A glutamate, set in a strand beside a phenylalanine, marks the centre of an acidic site on the target, a DUF6406 domain-containing protein from Saprospira. The binder is a nanobody, numbered sequentially along its chain. All structures and effects on binding described here are computed estimates, and none has been measured.

Target sequence: MTKEYIIEQGVPAPLGSATVSAATVNAEMAVLLYFQEEQEFELEVGDEFEIQGKKYQLKSLHPDGKSRKFPYLVLIEVGQE

Starting nanobody: DVQLVESGGGLVQPGGSLRLSCAASGRTDSTVYMGWFRQAPGKEREFVVAIRRSGRTNDAVSLEGRFTISRDNAKNTVYLQINSLRPEDTAVYYCASLDSSNIPLLGNVEGWDYWGQGTLVTVSS

Here is the predicted structure of the unmutated complex.
């Protein structure tokens, strides 16, 4: 079972021991900030990236927020099984 | 590994145009960006422009839109269209590929994973 992580635009959130925020969320891409290492990822759906030795994938973009107050993105943790 | 082969450099007059090509081969499935750098005589290598497989581009701000990157995914090839050429555009132009989505790496020569041999563009004065 794959855990999903919801990151709202402009709202710092934990990702393991990392602190991340979505700086931009639109229909085509997101920019994810990783504060501890001052890294900035430009992500399209399906892109993978690594933070603190854990690999994540951008699963979906939600620029209109639906029932939420803010645009958001969804990450999943991926890795060797 | 990824192999990159540039072509299309040459001597052009001011105001002219040139199209550079970069064909990629090898293990390209991890490539996030392909892009162009240039190095003028006596200067450090500098970022020009990059493109993702989706067609999304990232440009160096100082180039005023005179440089257009495009790609042909079927040929695994990227192109750099350089318009309104000026003598200061004289440089060796390098193709590069990057396996990371980390934006700060775009401007960092040392962050890019694979490089072509370079192709010389000379704009006469």
């Amino acid at each position: 079972m794959t855990k999903e992580y919801i990151i709202e635009q402009g709202v710092p959130a934990p990702l393991g021991s990392a602190t991340v925020s979505a700086a931009t969320v639109n229909a085509e891409m997101a920019v994810l900030l990783y504060f501890q290492e001052e890294q900035e990822f430009e992500l399209e759906v399906g892109d993978e990236f690594e933070i603190q030795g854990k690999k994540y994938q951008l699963k979906s973009l939600h620029p209109d927020g639906k029932s939420r107050k803010f645009p958001y993105l969804v990450l999943i943790e991926v890795g060797q099984e | 590994d990824v192999q990159l082969v540039e072509s299309g450099g040459g001597l052009v007059q001011p105001g002219g145009s040139l199209r550079l090509s970069c064909a990629a081969s090898g293990r390209t499935d991890s490539t996030v960006y392909m892009g162009w750098f240039r190095q003028a005589p006596g200067k450090e290598r500098e970022f020009v422009v990059a493109i993702r497989r989706s067609g999304r581009t990232n440009d160096a701000v100082s180039l005023e839109g005179r440089f257009t990157i495009s790609r042909d995914n079927a040929k695994n090839t990227v192109y750099l269209q350089i318009n309104s050429l000026r003598p200061e555009d004289t440089a060796v132009y390098y193709c590069a590929s990057l396996d990371s989505s980390n934006i700060p790496l775009l401007g960092n020569v040392e962050g890019w994973d694979y490089w072509g041999q370079g192709t010389l563009v000379t704009v006469s004065s």

That central glutamate is the target's Glu42. Each design changes the nanobody in the best design so far, and its changes are dropped unless they improve on it.

## Design 1: Arg56Tyr + Asn102Glu

Arg56 in CDR2 forms salt bridges with target Glu28 and Glu44 and rests against Met29. Asn102 in CDR3 contacts target Gln39 and Phe41 and hydrogen-bonds to the Glu40 backbone. Versus the starting design, this variant is predicted to be the weaker binder. Its placement is uncertain, but losing a positive charge and adding a negative one plausibly suits this acidic surface poorly.

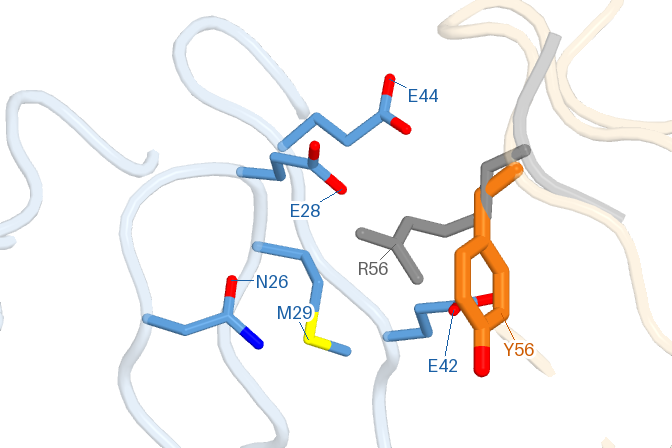
Arg56Tyr, overlaid on the earlier pose near target Glu28, Met29 and Glu44, with the old side chain gray, the new one orange and target residues blue. Each close-up shows one of several predicted models, with close polar atoms joined by dashes; a bond that most other predictions lack is treated as absent in the text.

## Design 2: Asn58Glu

Asn58 in CDR2 only grazes target Glu42. Following Asn58Glu, the complex shows impaired binding in the model. No reliable arrangement emerges, and repulsion between the two glutamates is a likely cause.

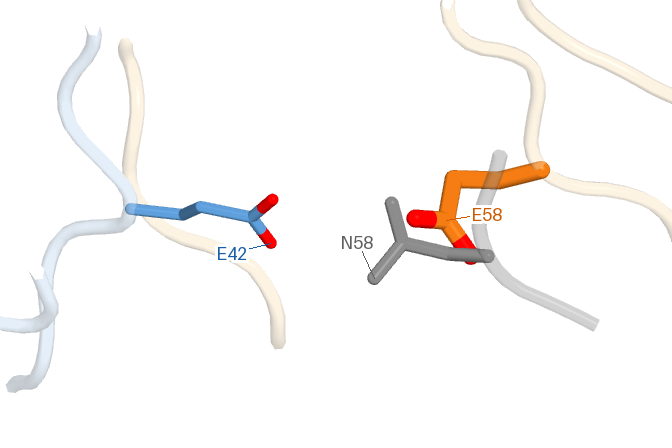
Asn58Glu beside target Glu42.

## Design 3: Tyr33Arg + Ser54Leu

Tyr33 in CDR1 hydrogen-bonds to target Glu42, and Ser54 in CDR2 to target Glu44. Following these changes, the target is expected to be bound worse than by the starting design. The complex is poorly defined, perhaps because an added charge cannot replace two well-placed hydroxyls.

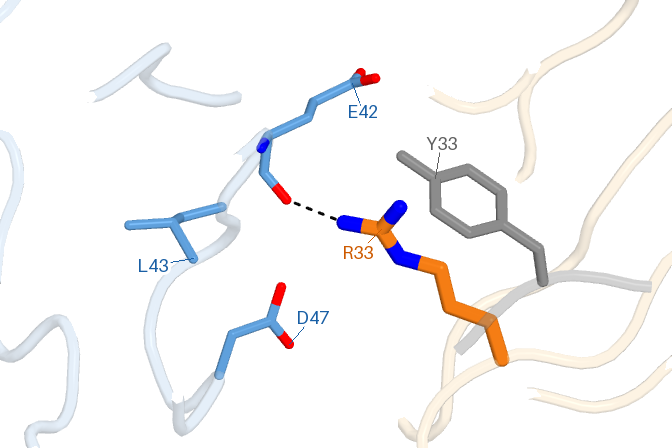
Tyr33Arg with target Glu42, Leu43 and Asp47.

## Design 4: Ser54Arg

Here Ser54, the partner of target Glu44, changes alone. The modelled complex binds less tightly than the starting one. Although arginine complements glutamate in charge, the nanobody finds no convincing position, suggesting that a short hydrogen-bond donor fits better here.

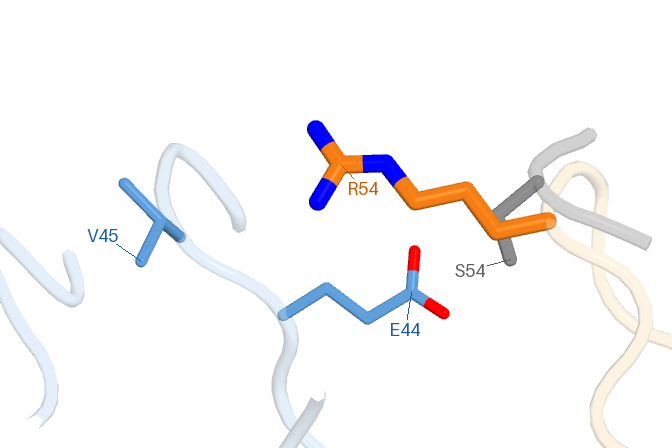
Ser54Arg near target Glu44 and Val45.

## Design 5: Arg52Thr + Asn58Asp

Arg52 in CDR2 forms salt bridges with target Glu42, Glu44 and Asp47 and hydrogen-bonds to the Glu42 backbone, while Asn58 lies at the fringe of Glu42. Judged against the starting design, the pair confers diminished predicted binding. The new contacts cannot be assigned, but threonine is too short and neutral to bridge three carboxylates, and aspartate may add repulsion.

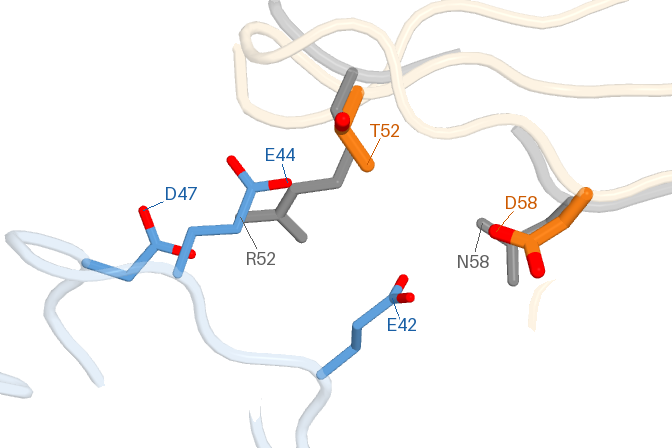
Arg52Thr + Asn58Asp, overlaid on the earlier pose near target Glu42, Glu44 and Asp47.

## Design 6: Arg52Thr + Pro104Ser

The same bridging arginine changes together with Pro104, a CDR3 residue lying against target Glu40. Computed binding drops. Again the orientation is unresolved; the lost salt bridges are a plausible shared cause, though neither design isolates Arg52Thr.

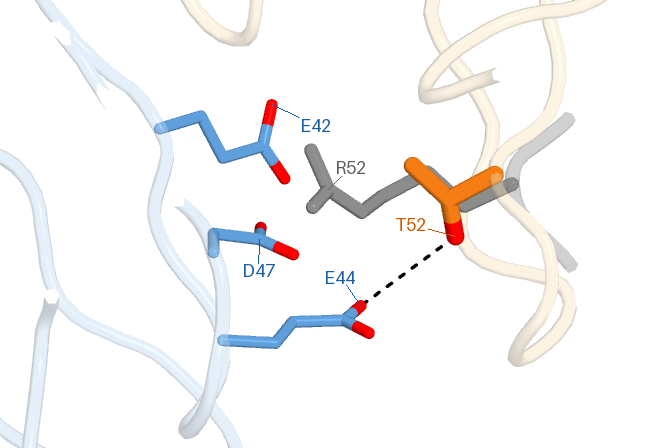
Arg52Thr with target Glu42, Glu44 and Asp47.

## Design 7: Ser101Val

Ser101 in CDR3 makes a backbone-to-backbone hydrogen bond with target Glu42. Versus the starting design, the Ser101Val variant is predicted to be a much stronger binder. Valine keeps that bond and adds contact with target Phe41, Leu43 and Asp47. Its branched, nonpolar side chain probably covers a hydrophobic patch that serine leaves open, and it also suits a strand-like backbone. This becomes the best design so far.

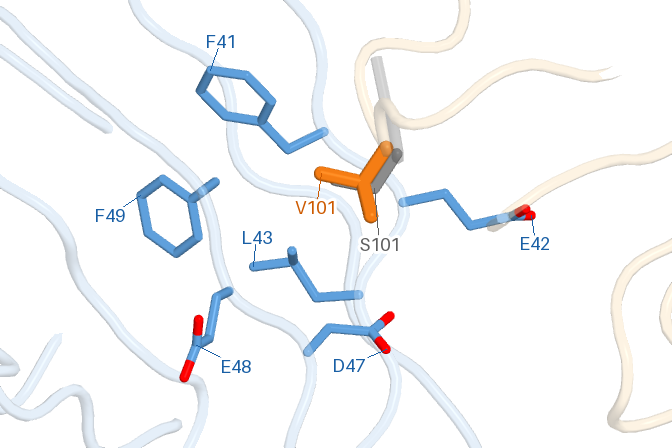
Ser101Val among target Phe41, Glu42, Leu43 and Asp47.

## Design 8: Asn102Phe

Asn102 touches target Gln39 and Phe41 and bonds to the Glu40 backbone. Following Asn102Phe, the modelled complex shows severely impaired binding. Of those contacts, only Gln39 remains. The nanobody's Ile103 gains contact with target Val31 and Phe41, but Arg52 loses its salt bridge to Glu42 and Pro104 leaves Glu40. The bulky ring appears to shift the wider interface.

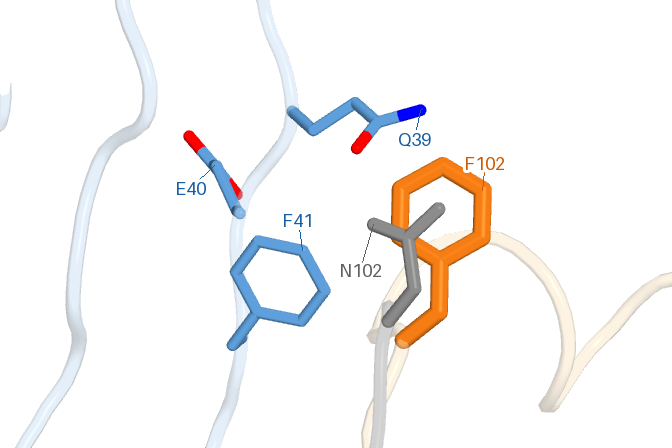
Asn102Phe beside target Gln39, Glu40 and Phe41.

## Design 9: Arg52Tyr + Asn102His

Arg52 spans the target's three clustered carboxylates, and Asn102 lies along its Gln39–Phe41 stretch. Following both changes, the target is expected to be bound far worse than by the best design so far. No dependable structure results. Tyrosine cannot form salt bridges, and another ring at 102 may compound the loss.

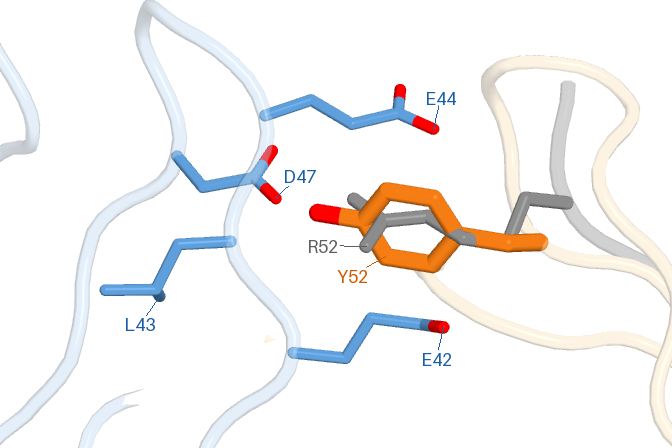
Arg52Tyr, overlaid on the earlier pose near target Glu42, Glu44 and Asp47.

## Design 10: Val101Ser + Pro104Phe

Val101 covers target Phe41, Leu43 and Asp47, while Pro104 meets Glu40. The variant complex is predicted to bind much less tightly than the best design so far. Serine retains only the backbone bond to Glu42. Phe104 reaches target Gln39 and Glu40, but Asn102 loses its Gln39 contact and its hydrogen bond. Given design 7, removing valine probably explains much of the decline.

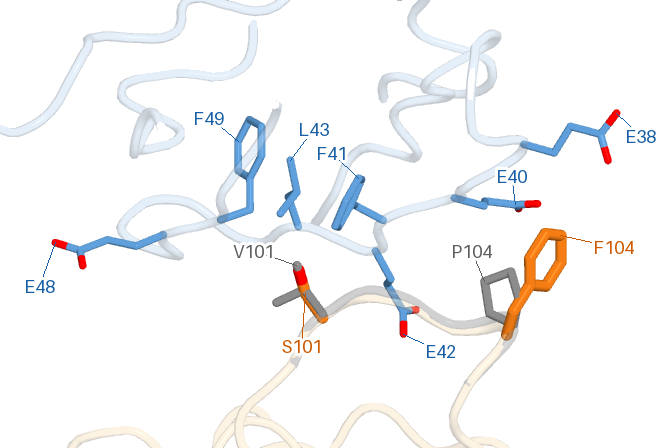
Val101Ser + Pro104Phe with target Glu40, Phe41, Glu42 and Leu43.

## Design 11: Asn58Ser + Asn102Leu

In the best design so far, Asn58 hydrogen-bonds to target Glu42, and Asn102 to the Glu40 backbone. The pair confers diminished computed binding. Ser58 makes no lasting contact, and Leu102 still touches Gln39 and Phe41 but lacks the hydrogen bond. As in design 8, Ile103 gains target Val31 and Phe41 while Pro104 leaves Glu40. Either lost bond, or the loop's shift, could be responsible.

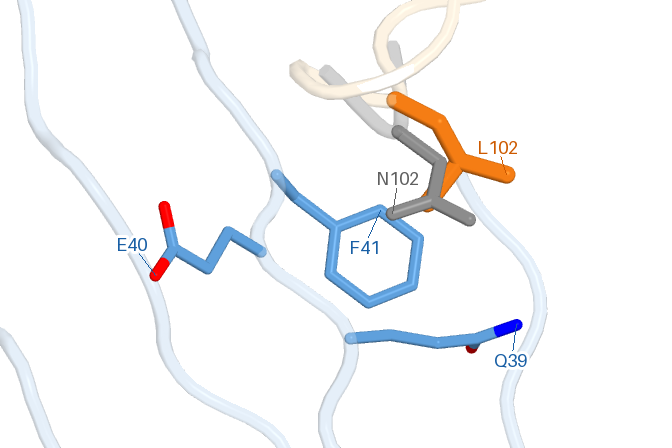
Asn102Leu beside target Gln39, Glu40 and Phe41.

## Design 12: Asn58His + Ile103Leu

Asn58 bonds to target Glu42; Ile103 in CDR3 pairs with the Glu40 backbone and lies against Glu40 and Glu42. Given these changes, predicted binding rises. Both new residues make the same contacts as their predecessors, so the contacts explain neither the gain nor which change supplies it. Both are carried forward alongside Val101.

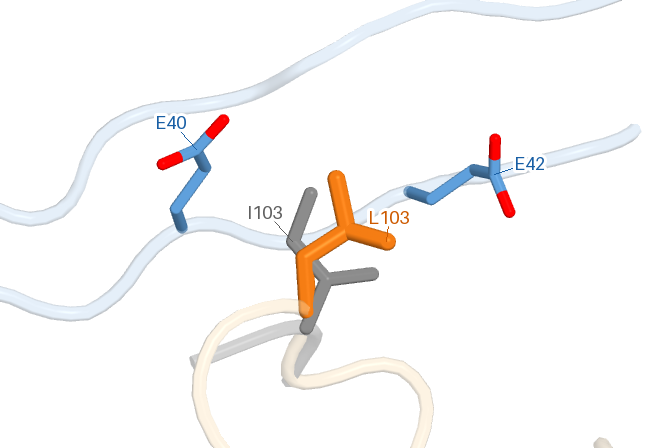
Ile103Leu with target Glu40 and Glu42.

## Design 13: Ser54Arg + Arg56Glu

Ser54 and Arg56 both engage target Glu44, and Arg56 also reaches Glu28 and Met29. Versus the best design so far, this variant is predicted to be a far weaker binder. Its binding geometry is undetermined. Arginine at 54 is already unfavorable alone, and Glu56 would probably repel the glutamates that Arg56 attracts.

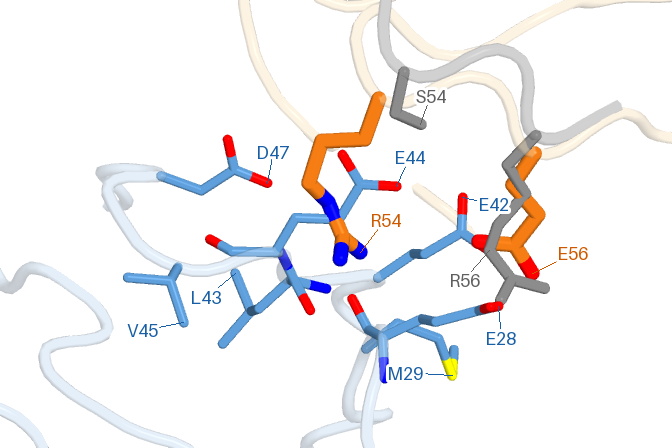
Ser54Arg + Arg56Glu, overlaid on the earlier pose near target Glu28, Met29 and Glu44.

## Design 14: Tyr33His + Arg56Trp

Tyr33 bonds to target Glu42, while Arg56 bridges Glu28 and Glu44. Following these changes, the modelled complex shows greatly impaired binding. His33 merely brushes Glu42, and Trp56 makes only glancing contact with Glu28, Met29, Glu42 and Glu44. Histidine may be too short, and tryptophan offers bulk without a charge.

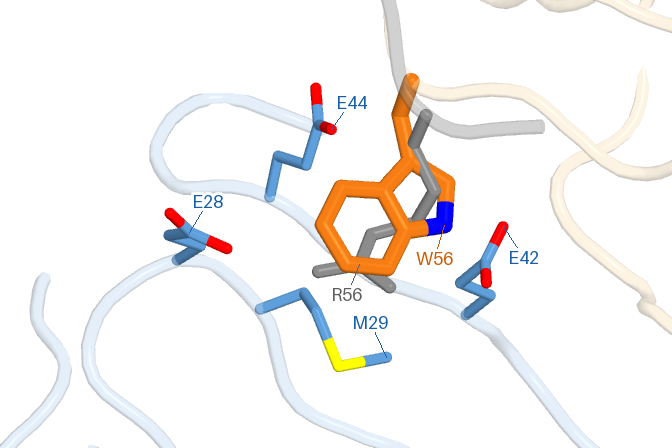
Arg56Trp near target Glu28, Met29, Glu42 and Glu44.

## Design 15: Pro104Asn + Asp113Asn

Pro104 rests against target Glu40, whereas Asp113 in CDR3 has no persistent target contact. Following both changes, the target is expected to be bound better than by the best design so far. Asn104 hydrogen-bonds to the Glu40 backbone, Asn102 gives up its own bond there, and Arg56 gains contact with Glu42. Asn113 remains out of contact. The new bond or the removal of a negative charge could help, but their effects are not separated. Both changes are kept.

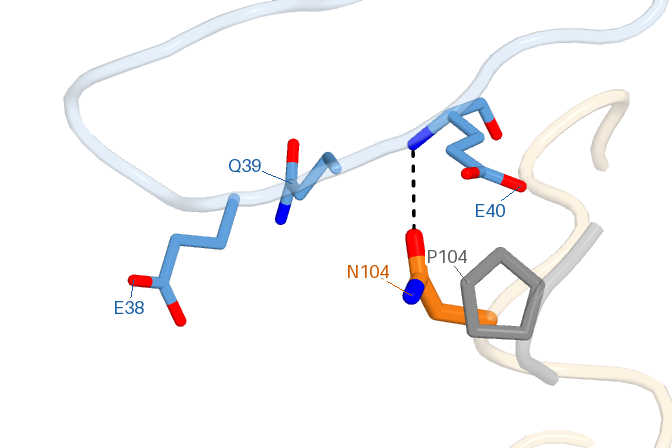
Pro104Asn beside target Glu38, Gln39 and Glu40.

## Design 16: Ser54Ala + Val101Glu

Ser54 bonds to target Glu44, and Val101 sits against Phe41, Leu43 and Asp47. The variant complex is computed to bind far less tightly than the best design so far. The model cannot settle on an arrangement. Alanine lacks the hydroxyl, and glutamate would bring a charge onto a nonpolar patch beside Asp47, so both may contribute.

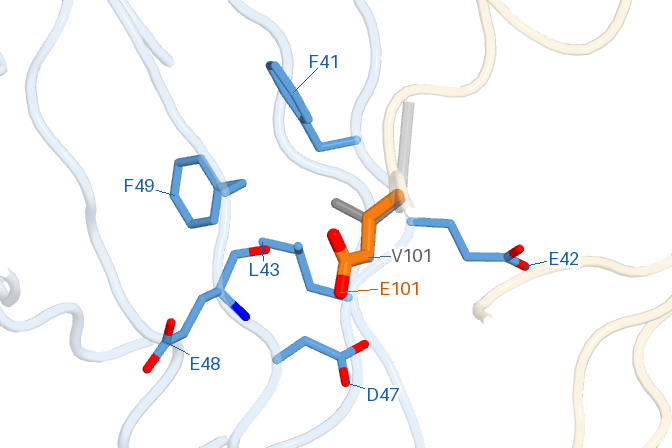
Val101Glu among target Phe41, Glu42, Leu43 and Asp47.

## What the target asks of a binder

The best overall is design 15, carrying Asn58His + Ser101Val + Ile103Leu + Pro104Asn + Asp113Asn. It has a confidently modelled interface and is predicted to bind far better than the starting nanobody.

Final nanobody: DVQLVESGGGLVQPGGSLRLSCAASGRTDSTVYMGWFRQAPGKEREFVVAIRRSGRTHDAVSLEGRFTISRDNAKNTVYLQINSLRPEDTAVYYCASLDSVNLNLLGNVEGWNYWGQGTLVTVSS

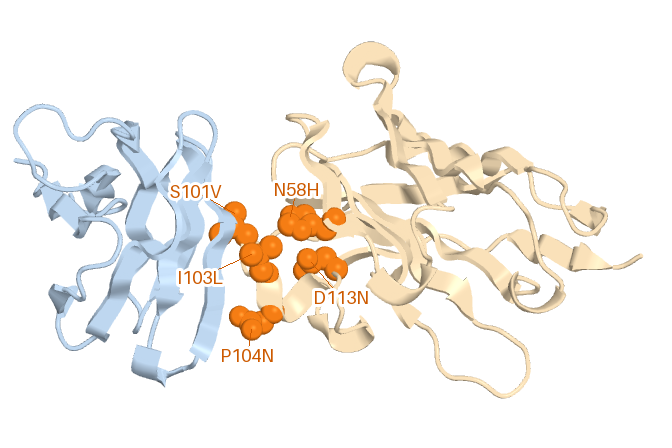
The final complex, with the target pale blue, the binder pale orange and side chains differing from the start as orange spheres.

The predictions favor precisely placed polar groups against the target's acids: Arg52 bridging Glu42, Glu44 and Asp47, Tyr33 and His58 bonding to Glu42, and a small hydroxyl at 54 for Glu44. Arginine also remains preferred at 56, although it finally contacts Met29 and Glu42 without its earlier salt bridges, and it is never changed alone.

In CDR3, they favor backbone pairing with the target strand through positions 101 and 103. A compact hydrophobic side chain at 101, over target Phe41 and Leu43, gives the clearest single gain. Leucine suits 103, and asparagine suits 102, against Phe41, and 104, at the Glu40 backbone. The predictions argue against new acidic residues at the interface, large side chains at 54, bulky or hydrophobic replacements at 102, and giving up Arg52.